Designing a minibinder against rat cystatin-12

The target was cystatin-12 from Rattus norvegicus: KFIEIDKNEEEFAMSMEHVLFHFNENQNDDFAYKFLRVRRSLRKKYTQKYLVDLEMGRTLCGKYDEDIDNCPLQEGPGEKKVRCTYIVETRVWVTEFTILNSTCVQT

The starting binder was: MGYYRLYRALLEAKKEMKKYDLTDKEAYELAKKLIKKYRLSEENSKKLFKYGPFILPDVNEKRRAAAQ

Predicted structure:
């Protein structure tokens, strides 16, 4: 039912940005997280439901900074990584993203 | 990969349009401000108009005409 898709496909890439923003907004850590890698990029056949499976790492920047992608990761004692799996229903043409399911674990 | 700034621009556009009930002219000015604020590329600026909540007469007429 879920098929592999290119992680660079626009709808998937936008879903990734949404879940990262959502993660940073809802976690208690004062530091922003950024993408480390995409583990799985899937879409449910005949739907706009995406499985977004990714790793994120804690950066040196605050979570309200506008340019998180350029922030260095914390290393050593401040290092923190998480792996999260999201099911996201995505309608990019109206800028709607709905997280239907999320599971995160520290790695 | 370079979708971070486009996503943020779209999110802000949606919030502003929902919050203020902007006219078409005000929406166009908002789009221009967001392009500058988020330093959107030409390609992503086109996507801002394509996917944004902007009801811009010239852009919407082009899209409707192309869809006919």
């Amino acid at each position: 039912k879920f098929i592999e898709i290119d992680k660079n496909e626009e709808e998937f890439a936008m879903s990734m940005e949404h879940v990262l923003f959502h993660f940073n907004e809802n976690q208690n850590d004062d530091f922003a997280y950024k993408f480390l890698r995409v583990r799985r990029s899937l879409r449910k056949k005949y739907t706009q439901k995406y499985l977004v499976d990714l790793e994120m790492g804690r950066t040196l920047c605050g979570k309200y900074d506008e340019d998180i992608d350029n922030c260095p990761l914390q290393e050593g004692p401040g290092e923190k990584k998480v792996r999260c799996t999201y099911i996201v229903e995505t309608r990019v043409w109206v800028t709607e993203f709905t997280i239907l399911n999320s599971t995160c674990v520290q790695t | 990969m370079g979708y971070y700034r486009l996503y943020r621009a779209l999110l802000e556009a949606k919030k502003e349009m929902k919050k203020y009930d902007l006219t078409d002219k005000e929406a166009y000015e908002l789009a221009k401000k967001l392009i500058k604020k988020y330093r959107l590329s030409e390609e992503n600026s086109k996507k801002l108009f394509k996917y944004g909540p902007f009801i811009l007469p010239d852009v919407n007429e082009k899209r409707r005409a192309a869809a006919q």

All structures here were generated by a model, and every effect on binding was predicted from those structures rather than measured.

1. The first round tried K18E/D21E/F54N, probably a neutral change for predicted binding. None of these binder positions held a steady contact with the target, before or after. Elsewhere, gains came with losses: binder R5 formed a salt bridge with target D67, for example, while binder Y4 lost its hydrogen bond to the backbone of target E66. The starting sequence remained the working design.

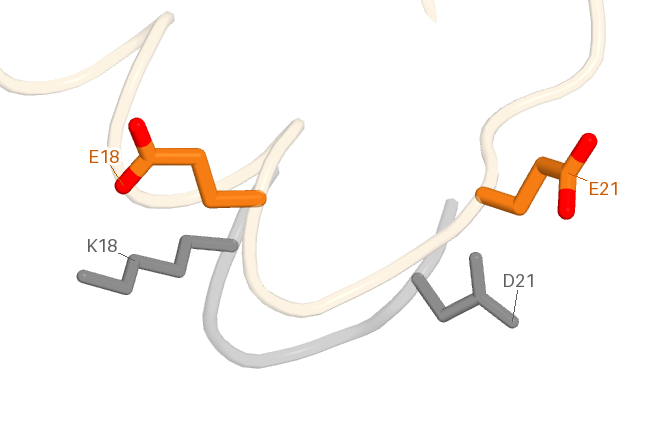
Binder replacements K18E/D21E, with old side chains in gray and new ones in orange; target residues, blue in close-ups, are too distant to appear. Here and below, any dashes link polar atoms that lie close in one sampled model; a bond that most other predictions lack is treated as absent in the text.

2. With Y3W/R8Y/L11I in place, the binder was expected to bind worse, and the replacements were dropped. All three lay in its first helix, where Y3 had rested against target E10, A13 and M14, and R8 and L11 against target F21. The variant could not be placed reliably on the target. Bulkier rings or a differently branched side chain may have fitted this helical surface poorly, but their effects could not be separated.

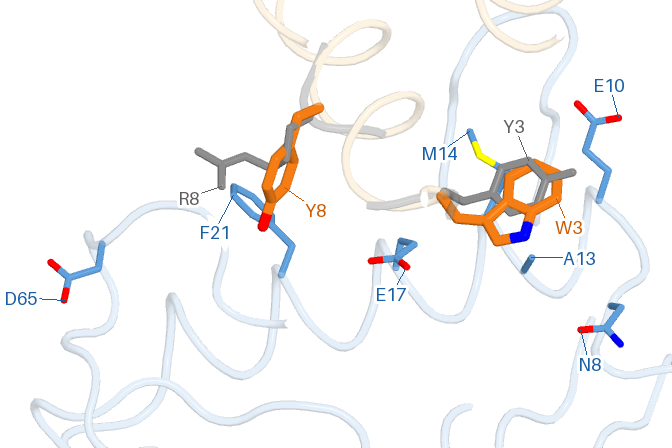
Binder Y3W/R8Y, with target residues including E10, A13, M14 and F21.

3. Against the working design, L10S/F54N was predicted to give a poorer binder and was set aside. Binder L10, in the first helix, had only grazed target M14 and T95, and binder F54, in the third, had no lasting partner. Both replacements exchanged a hydrophobic side chain for a smaller polar one. The new binding position was uncertain, and the sparse old contacts did not explain the decline.

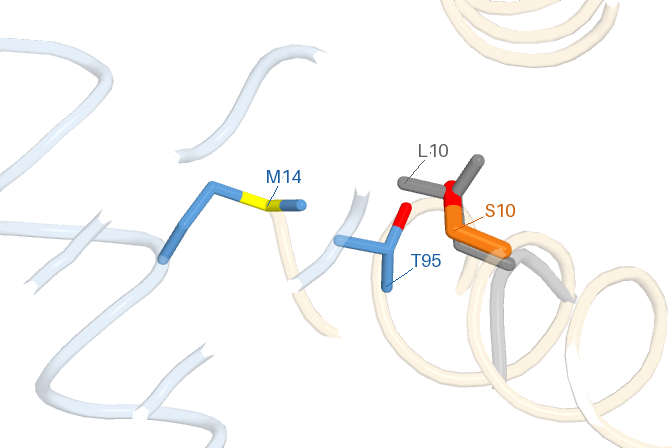
Binder L10S beside target M14 and T95.

4. Next came K14L/D24P/K25E/F54N, probably a worse binder by prediction, and it was not kept. Binder K14 had made a hydrogen bond to the backbone of target T95 and a salt bridge with target E96, while the other positions had no regular contacts. A leucine side chain can form neither bond. That may have mattered in this sequence, although no dependable model of the complex emerged to show it.

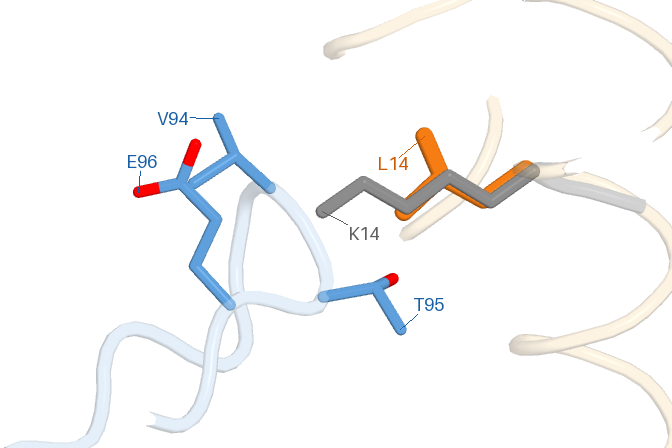
Binder K14L with target V94, T95 and E96.

5. Carrying L10S/K14L, the binder plausibly bound less well, according to the prediction, so the starting sequence stayed. The pair shortened the side chain near target M14 and T95 and removed the positive charge facing target E96. The variant's placement was unreliable, leaving it unclear which replacement was responsible or whether either found new contacts.

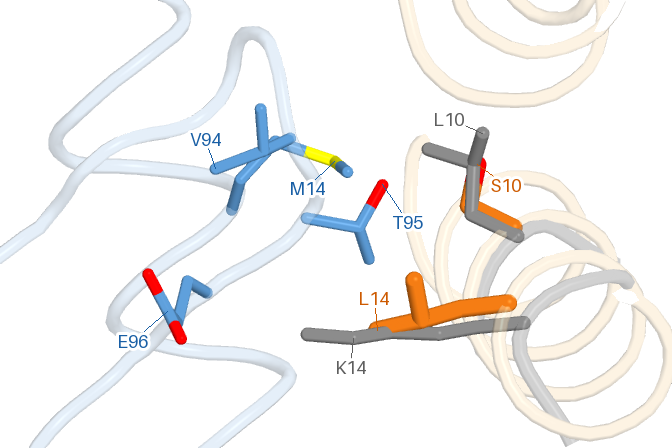
Binder L10S/K14L with target M14, V94, T95 and E96.

6. Relative to the working design, L10S/D24P/K37R/F54N was predicted to weaken binding and was discarded. Of these binder residues, only L10 had reached the target, and then lightly. Positions 24 and 37 belonged to the second helix, which made no steady contact. With no trustworthy structure for the variant, the cause remained open.

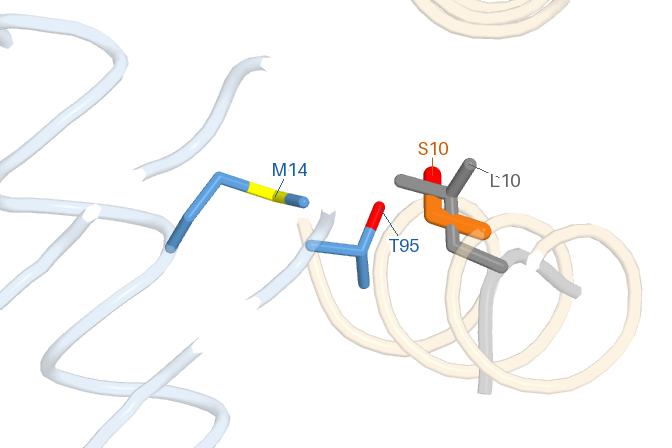
Binder L10S near target M14 and T95.

7. Y7V/R8L/K37R was, by computation, probably a far worse binder and was rejected. Binder Y7 had nestled among target M14, E17, H18, F21 and F97 and hydrogen-bonded to H18, while binder R8 lay against target F21. Valine has neither the reach of an aromatic ring nor a hydroxyl. Losing the tyrosine was thus a likely cause, though it was not changed alone and the new complex was poorly defined.

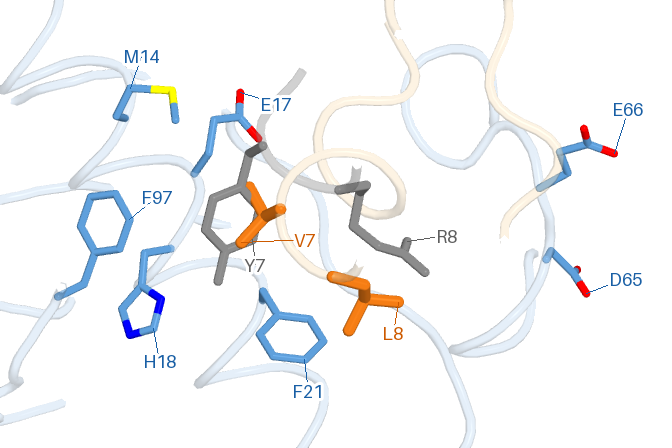
Binder Y7V/R8L, with target residues including M14, E17, H18, F21 and F97.

8. With K37R/P53A/F54N in place, the binder was expected to bind better, and it became the working design. Binder N54 now hydrogen-bonded to the backbone of target W93, which a phenylalanine side chain cannot do, and binder I55 settled against target V94. On the other hand, binder Y51 lost its backbone hydrogen bond to target T95, and binder D58 approached the like-charged target E96. Neither R37 nor A53 of the binder made steady contact. Since earlier sets containing F54N had brought no gain, removing the neighbouring proline may have let the third helix present the asparagine better, but P53A was never tried alone.

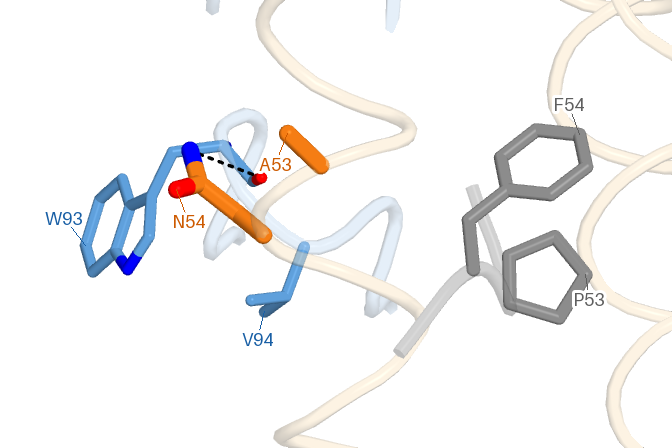
Binder P53A/F54N near target W93 and V94, with the old binder superimposed on the new pose.

9. Against this working design, Y4K/N54W/I55H/D58W was predicted to leave a poorer binder and was not adopted. Binder K4 kept the tyrosine's contact with target E17 and formed salt bridges with target E17 and D69. However, binder W54 lost the hydrogen bond to target W93, and binder H55 lost the packing against target V94 and T95, although binder W58 still touched V94. The losses along this target loop apparently outweighed the new charge pairs.

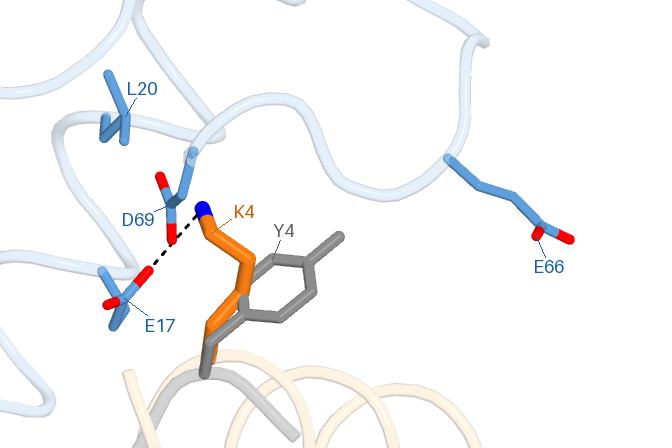
Binder Y4K with target E17, L20, E66 and D69.

10. L10S/K14L was tried again, probably a better binder by prediction this time, and both replacements were carried forward. Binder S10 touched target T95 as the leucine had. Binder L14 also leaned on T95, giving up the lysine's hydrogen bonds to the target backbone at V94 and T95 and its salt bridge with target E96. Binder L6 gained contact with target M14. The same pair had fared worse in round 5, so its effect depended on K37R/P53A/F54N. Perhaps the third helix's new hold on the target loop made the lysine's bonds dispensable.

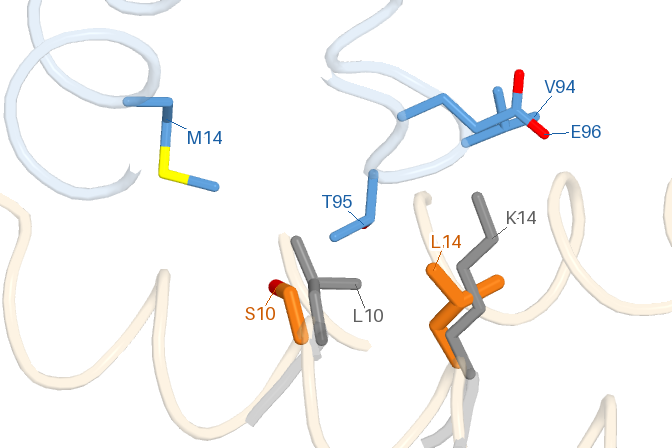
Binder L10S/K14L alongside target M14, V94, T95 and E96.

11. With S10Q/L11V, the binder plausibly bound much worse in the prediction, and the working design stood. Binder S10 had sat against target T95, and binder L11 against target F21. Glutamine needs more room than serine, while valine is shorter than leucine and less suited to a helix. Either could have disturbed the fit, but the variant had no well-defined position in which to check.

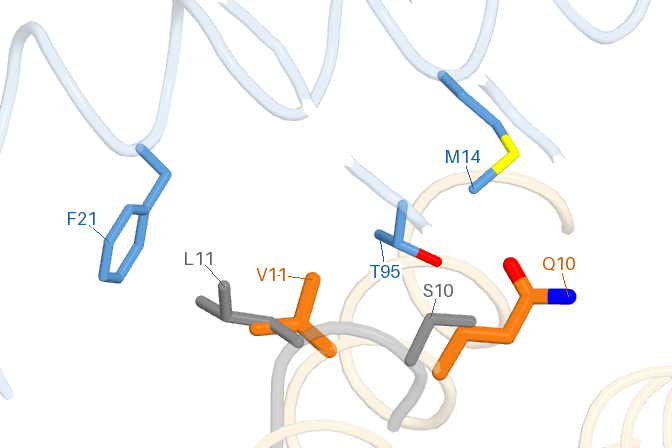
Binder S10Q/L11V with target M14, F21 and T95.

12. Compared with the working design, R8W/S10A/Y51F was predicted to bind far more poorly and was dropped. Binder Y51 had hydrogen-bonded to target E10 while lying against target V92 and W93, and phenylalanine lacks the hydroxyl for that bond. The other replacements put a bulky ring where the binder had met target F21 and removed a hydroxyl beside target T95. The modelled complex was too uncertain to distinguish these possible causes.

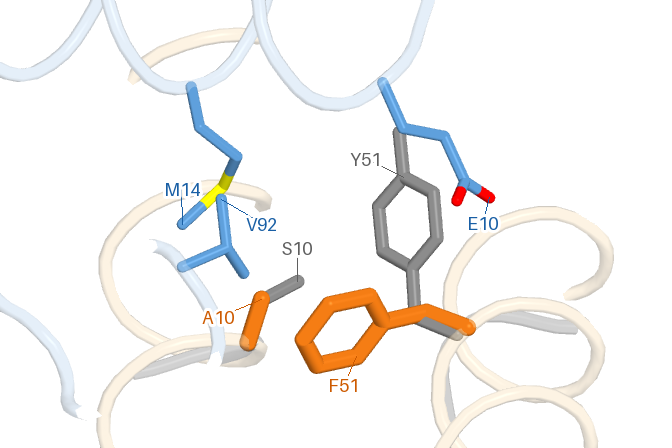
Binder S10A/Y51F with target E10, M14 and V92, the old binder overlaid on the new pose.

13. Y7N/L11Q/L14Q/D58I was probably a much worse binder, as computed, and was discarded. Polar amides replaced the binder side chains that had covered target M14, F21, F97 and T95, presumably a poor match for a largely nonpolar patch. D58I also removed the charge that by then paired with target R91, despite lying near target E96. No reliable arrangement of the two proteins was found.

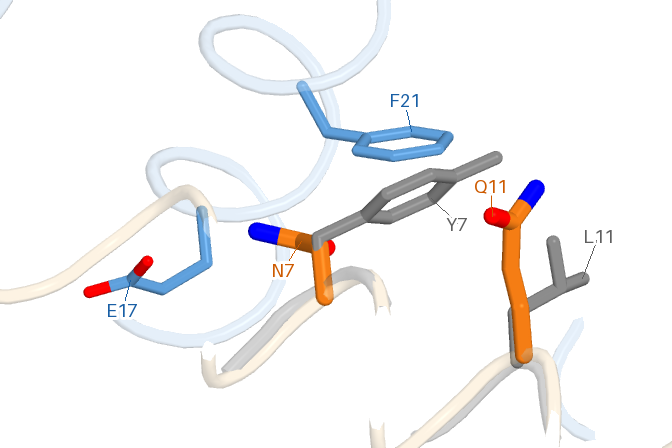
Binder Y7N/L11Q with target E17 and F21, the old binder aligned to the new pose.

14. With Y7S/L11M/K47R/D58L in place, the binder was expected to bind far worse, and none of the four was kept. L11M preserved hydrophobic character at the position facing target F21, and K47R preserved the charge that had paired with target E10. The sharper changes were the loss of binder D58's charge and the shrinking of binder Y7, whose space beside target H18 and F97 serine could hardly fill. These were the likelier causes, though the new contacts could not be established.

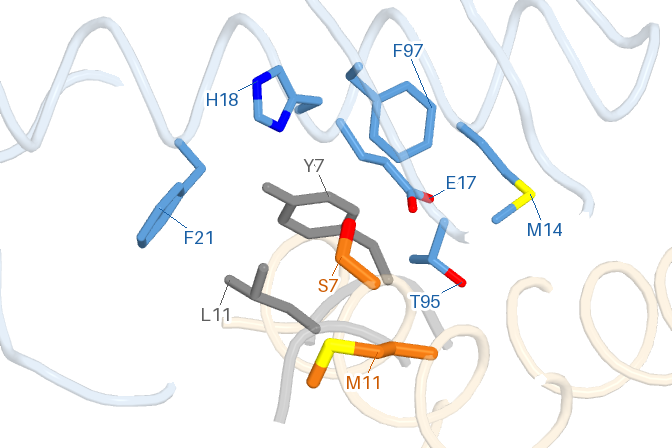
Binder Y7S/L11M with target M14, E17, H18, F21, T95 and F97.

15. Against the working design, Y4N/K47Y/N54V/D58W was predicted to give a far poorer binder and was rejected. Binder Y4 had engaged target E17 and the backbone of E66, and binder N54 the backbone of target W93. Binder K47 and D58 had formed salt bridges with target E10 and R91, respectively. Removing both charges and the amide at position 54 may have cost too many polar partnerships together, but the variant's placement was in doubt.

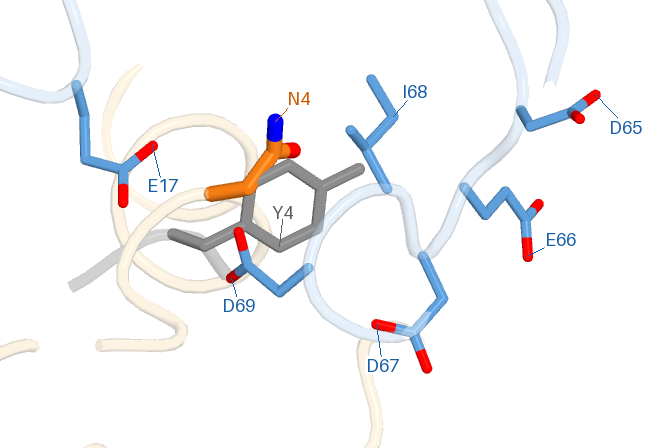
Binder Y4N, with target residues including E17, E66 and D69.

16. Y7E/K62N, by prediction probably a far worse binder, was set aside. Glutamate replaced the ring of binder Y7 with a negative charge, at a site bordered by target E17 and by hydrophobic side chains. Repulsion and lost packing were both reasonable explanations. Binder K62 had also formed a salt bridge with target E96, while sitting near the like-charged target R91. Without a credible bound structure, neither replacement could be singled out.

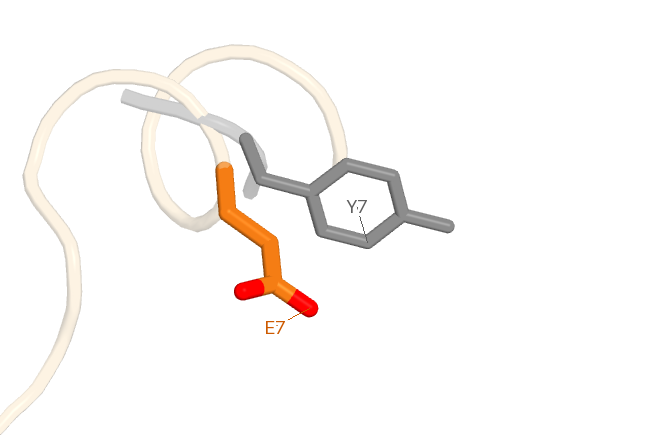
Binder Y7E, with the old binder superimposed on the new pose and no target residue near enough to draw.

17. Carrying L6M/Y7W/R8V/S10K, the binder was expected to bind much less well, and the working design was retained. These first-helix positions had together covered the target from M14 and F21 across to T95. Tryptophan is aromatic but differs from tyrosine in size and hydrogen-bonding geometry, and lysine is much longer than serine. Crowding was therefore possible, although the complex could not be modelled with confidence.

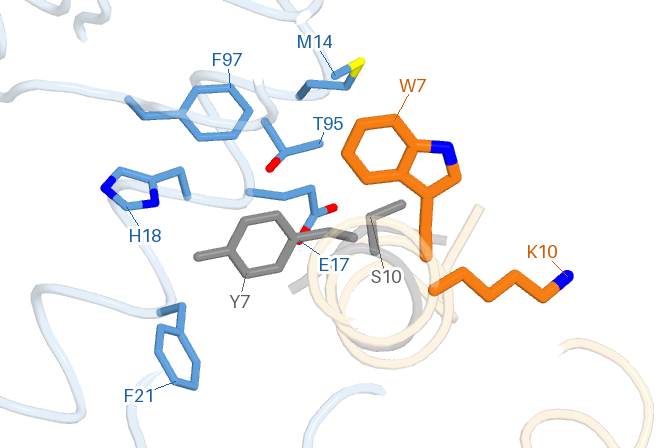
Binder Y7W/S10K with target M14, E17, H18, F21, T95 and F97.

18. Relative to the working design, D21E/L22M/N44F/K50R was predicted to give a better binder, and all four were carried forward. Binder positions 21 and 22 lay in a loop, and 44 and 50 in the third helix. None touched the target steadily before or after, but binder Y51 gained contact with target M14. The binder's own packing may have shifted, though the contacts offered little explanation for the improvement.

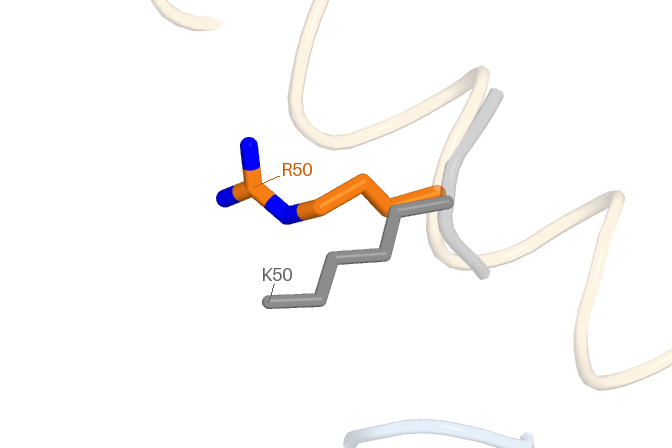
Binder K50R, with no target residue close enough to be shown.

19. S10L/L11K was probably a far worse binder, according to the prediction, and was not kept. Binder L10 only brushed target M14 and T95, whereas serine had rested against T95. Binder K11 still met target F21, but brought a charge to that nonpolar ring. Packing was lost between binder L14 and target T95, binder K47 and target E10, and binder Y51 and target M14. New contacts, including a salt bridge from binder R37 to target E66, suggested that the binder had shifted into a less favorable position.

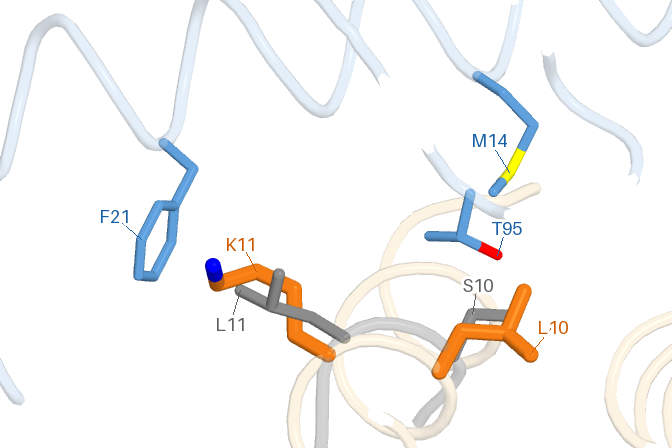
Binder S10L/L11K with target M14, F21 and T95.

The best design overall came from round 18. It carried L10S/K14L/D21E/L22M/K37R/N44F/K50R/P53A/F54N, had a confidently modelled interface, and was predicted to bind far better than the start.

Its sequence was: MGYYRLYRASLEALKEMKKYEMTDKEAYELAKKLIKRYRLSEEFSKKLFRYGANILPDVNEKRRAAAQ

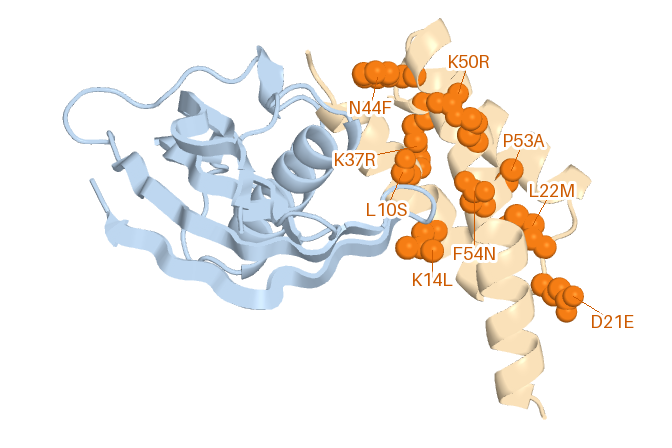
The whole final complex, with the target in pale blue, the binder in pale orange and side chains that differ from the start as orange spheres.

The predictions favored a binder that covered the target's helical face from E10 to F21 while also holding its loop around W93 and V94. On the binder's first helix, this meant tyrosines at 3, 4 and 7, with Y7 lying among target M14, F21 and F97 and hydrogen-bonding to target H18. Binder L6 met target M14, and binder R8 and L11 met target F21. A small serine at binder position 10 and a leucine at 14 suited target T95, but that pair was favored only once K37R/P53A/F54N was present.

On the third helix, the favored design paired binder K47 and the hydroxyl of Y51 with target E10, the amide of binder N54 with the backbone of target W93, hydrophobic binder I55 with target V94, and binder K62 with target E96. The predictions disfavored every set that replaced binder Y7, R8 or L11, or exchanged N54 for a hydrophobic residue, and extra salt bridges did not rescue variants that lost packing. Because replacements always came in groups, these preferences were firmer for combinations than for any single position.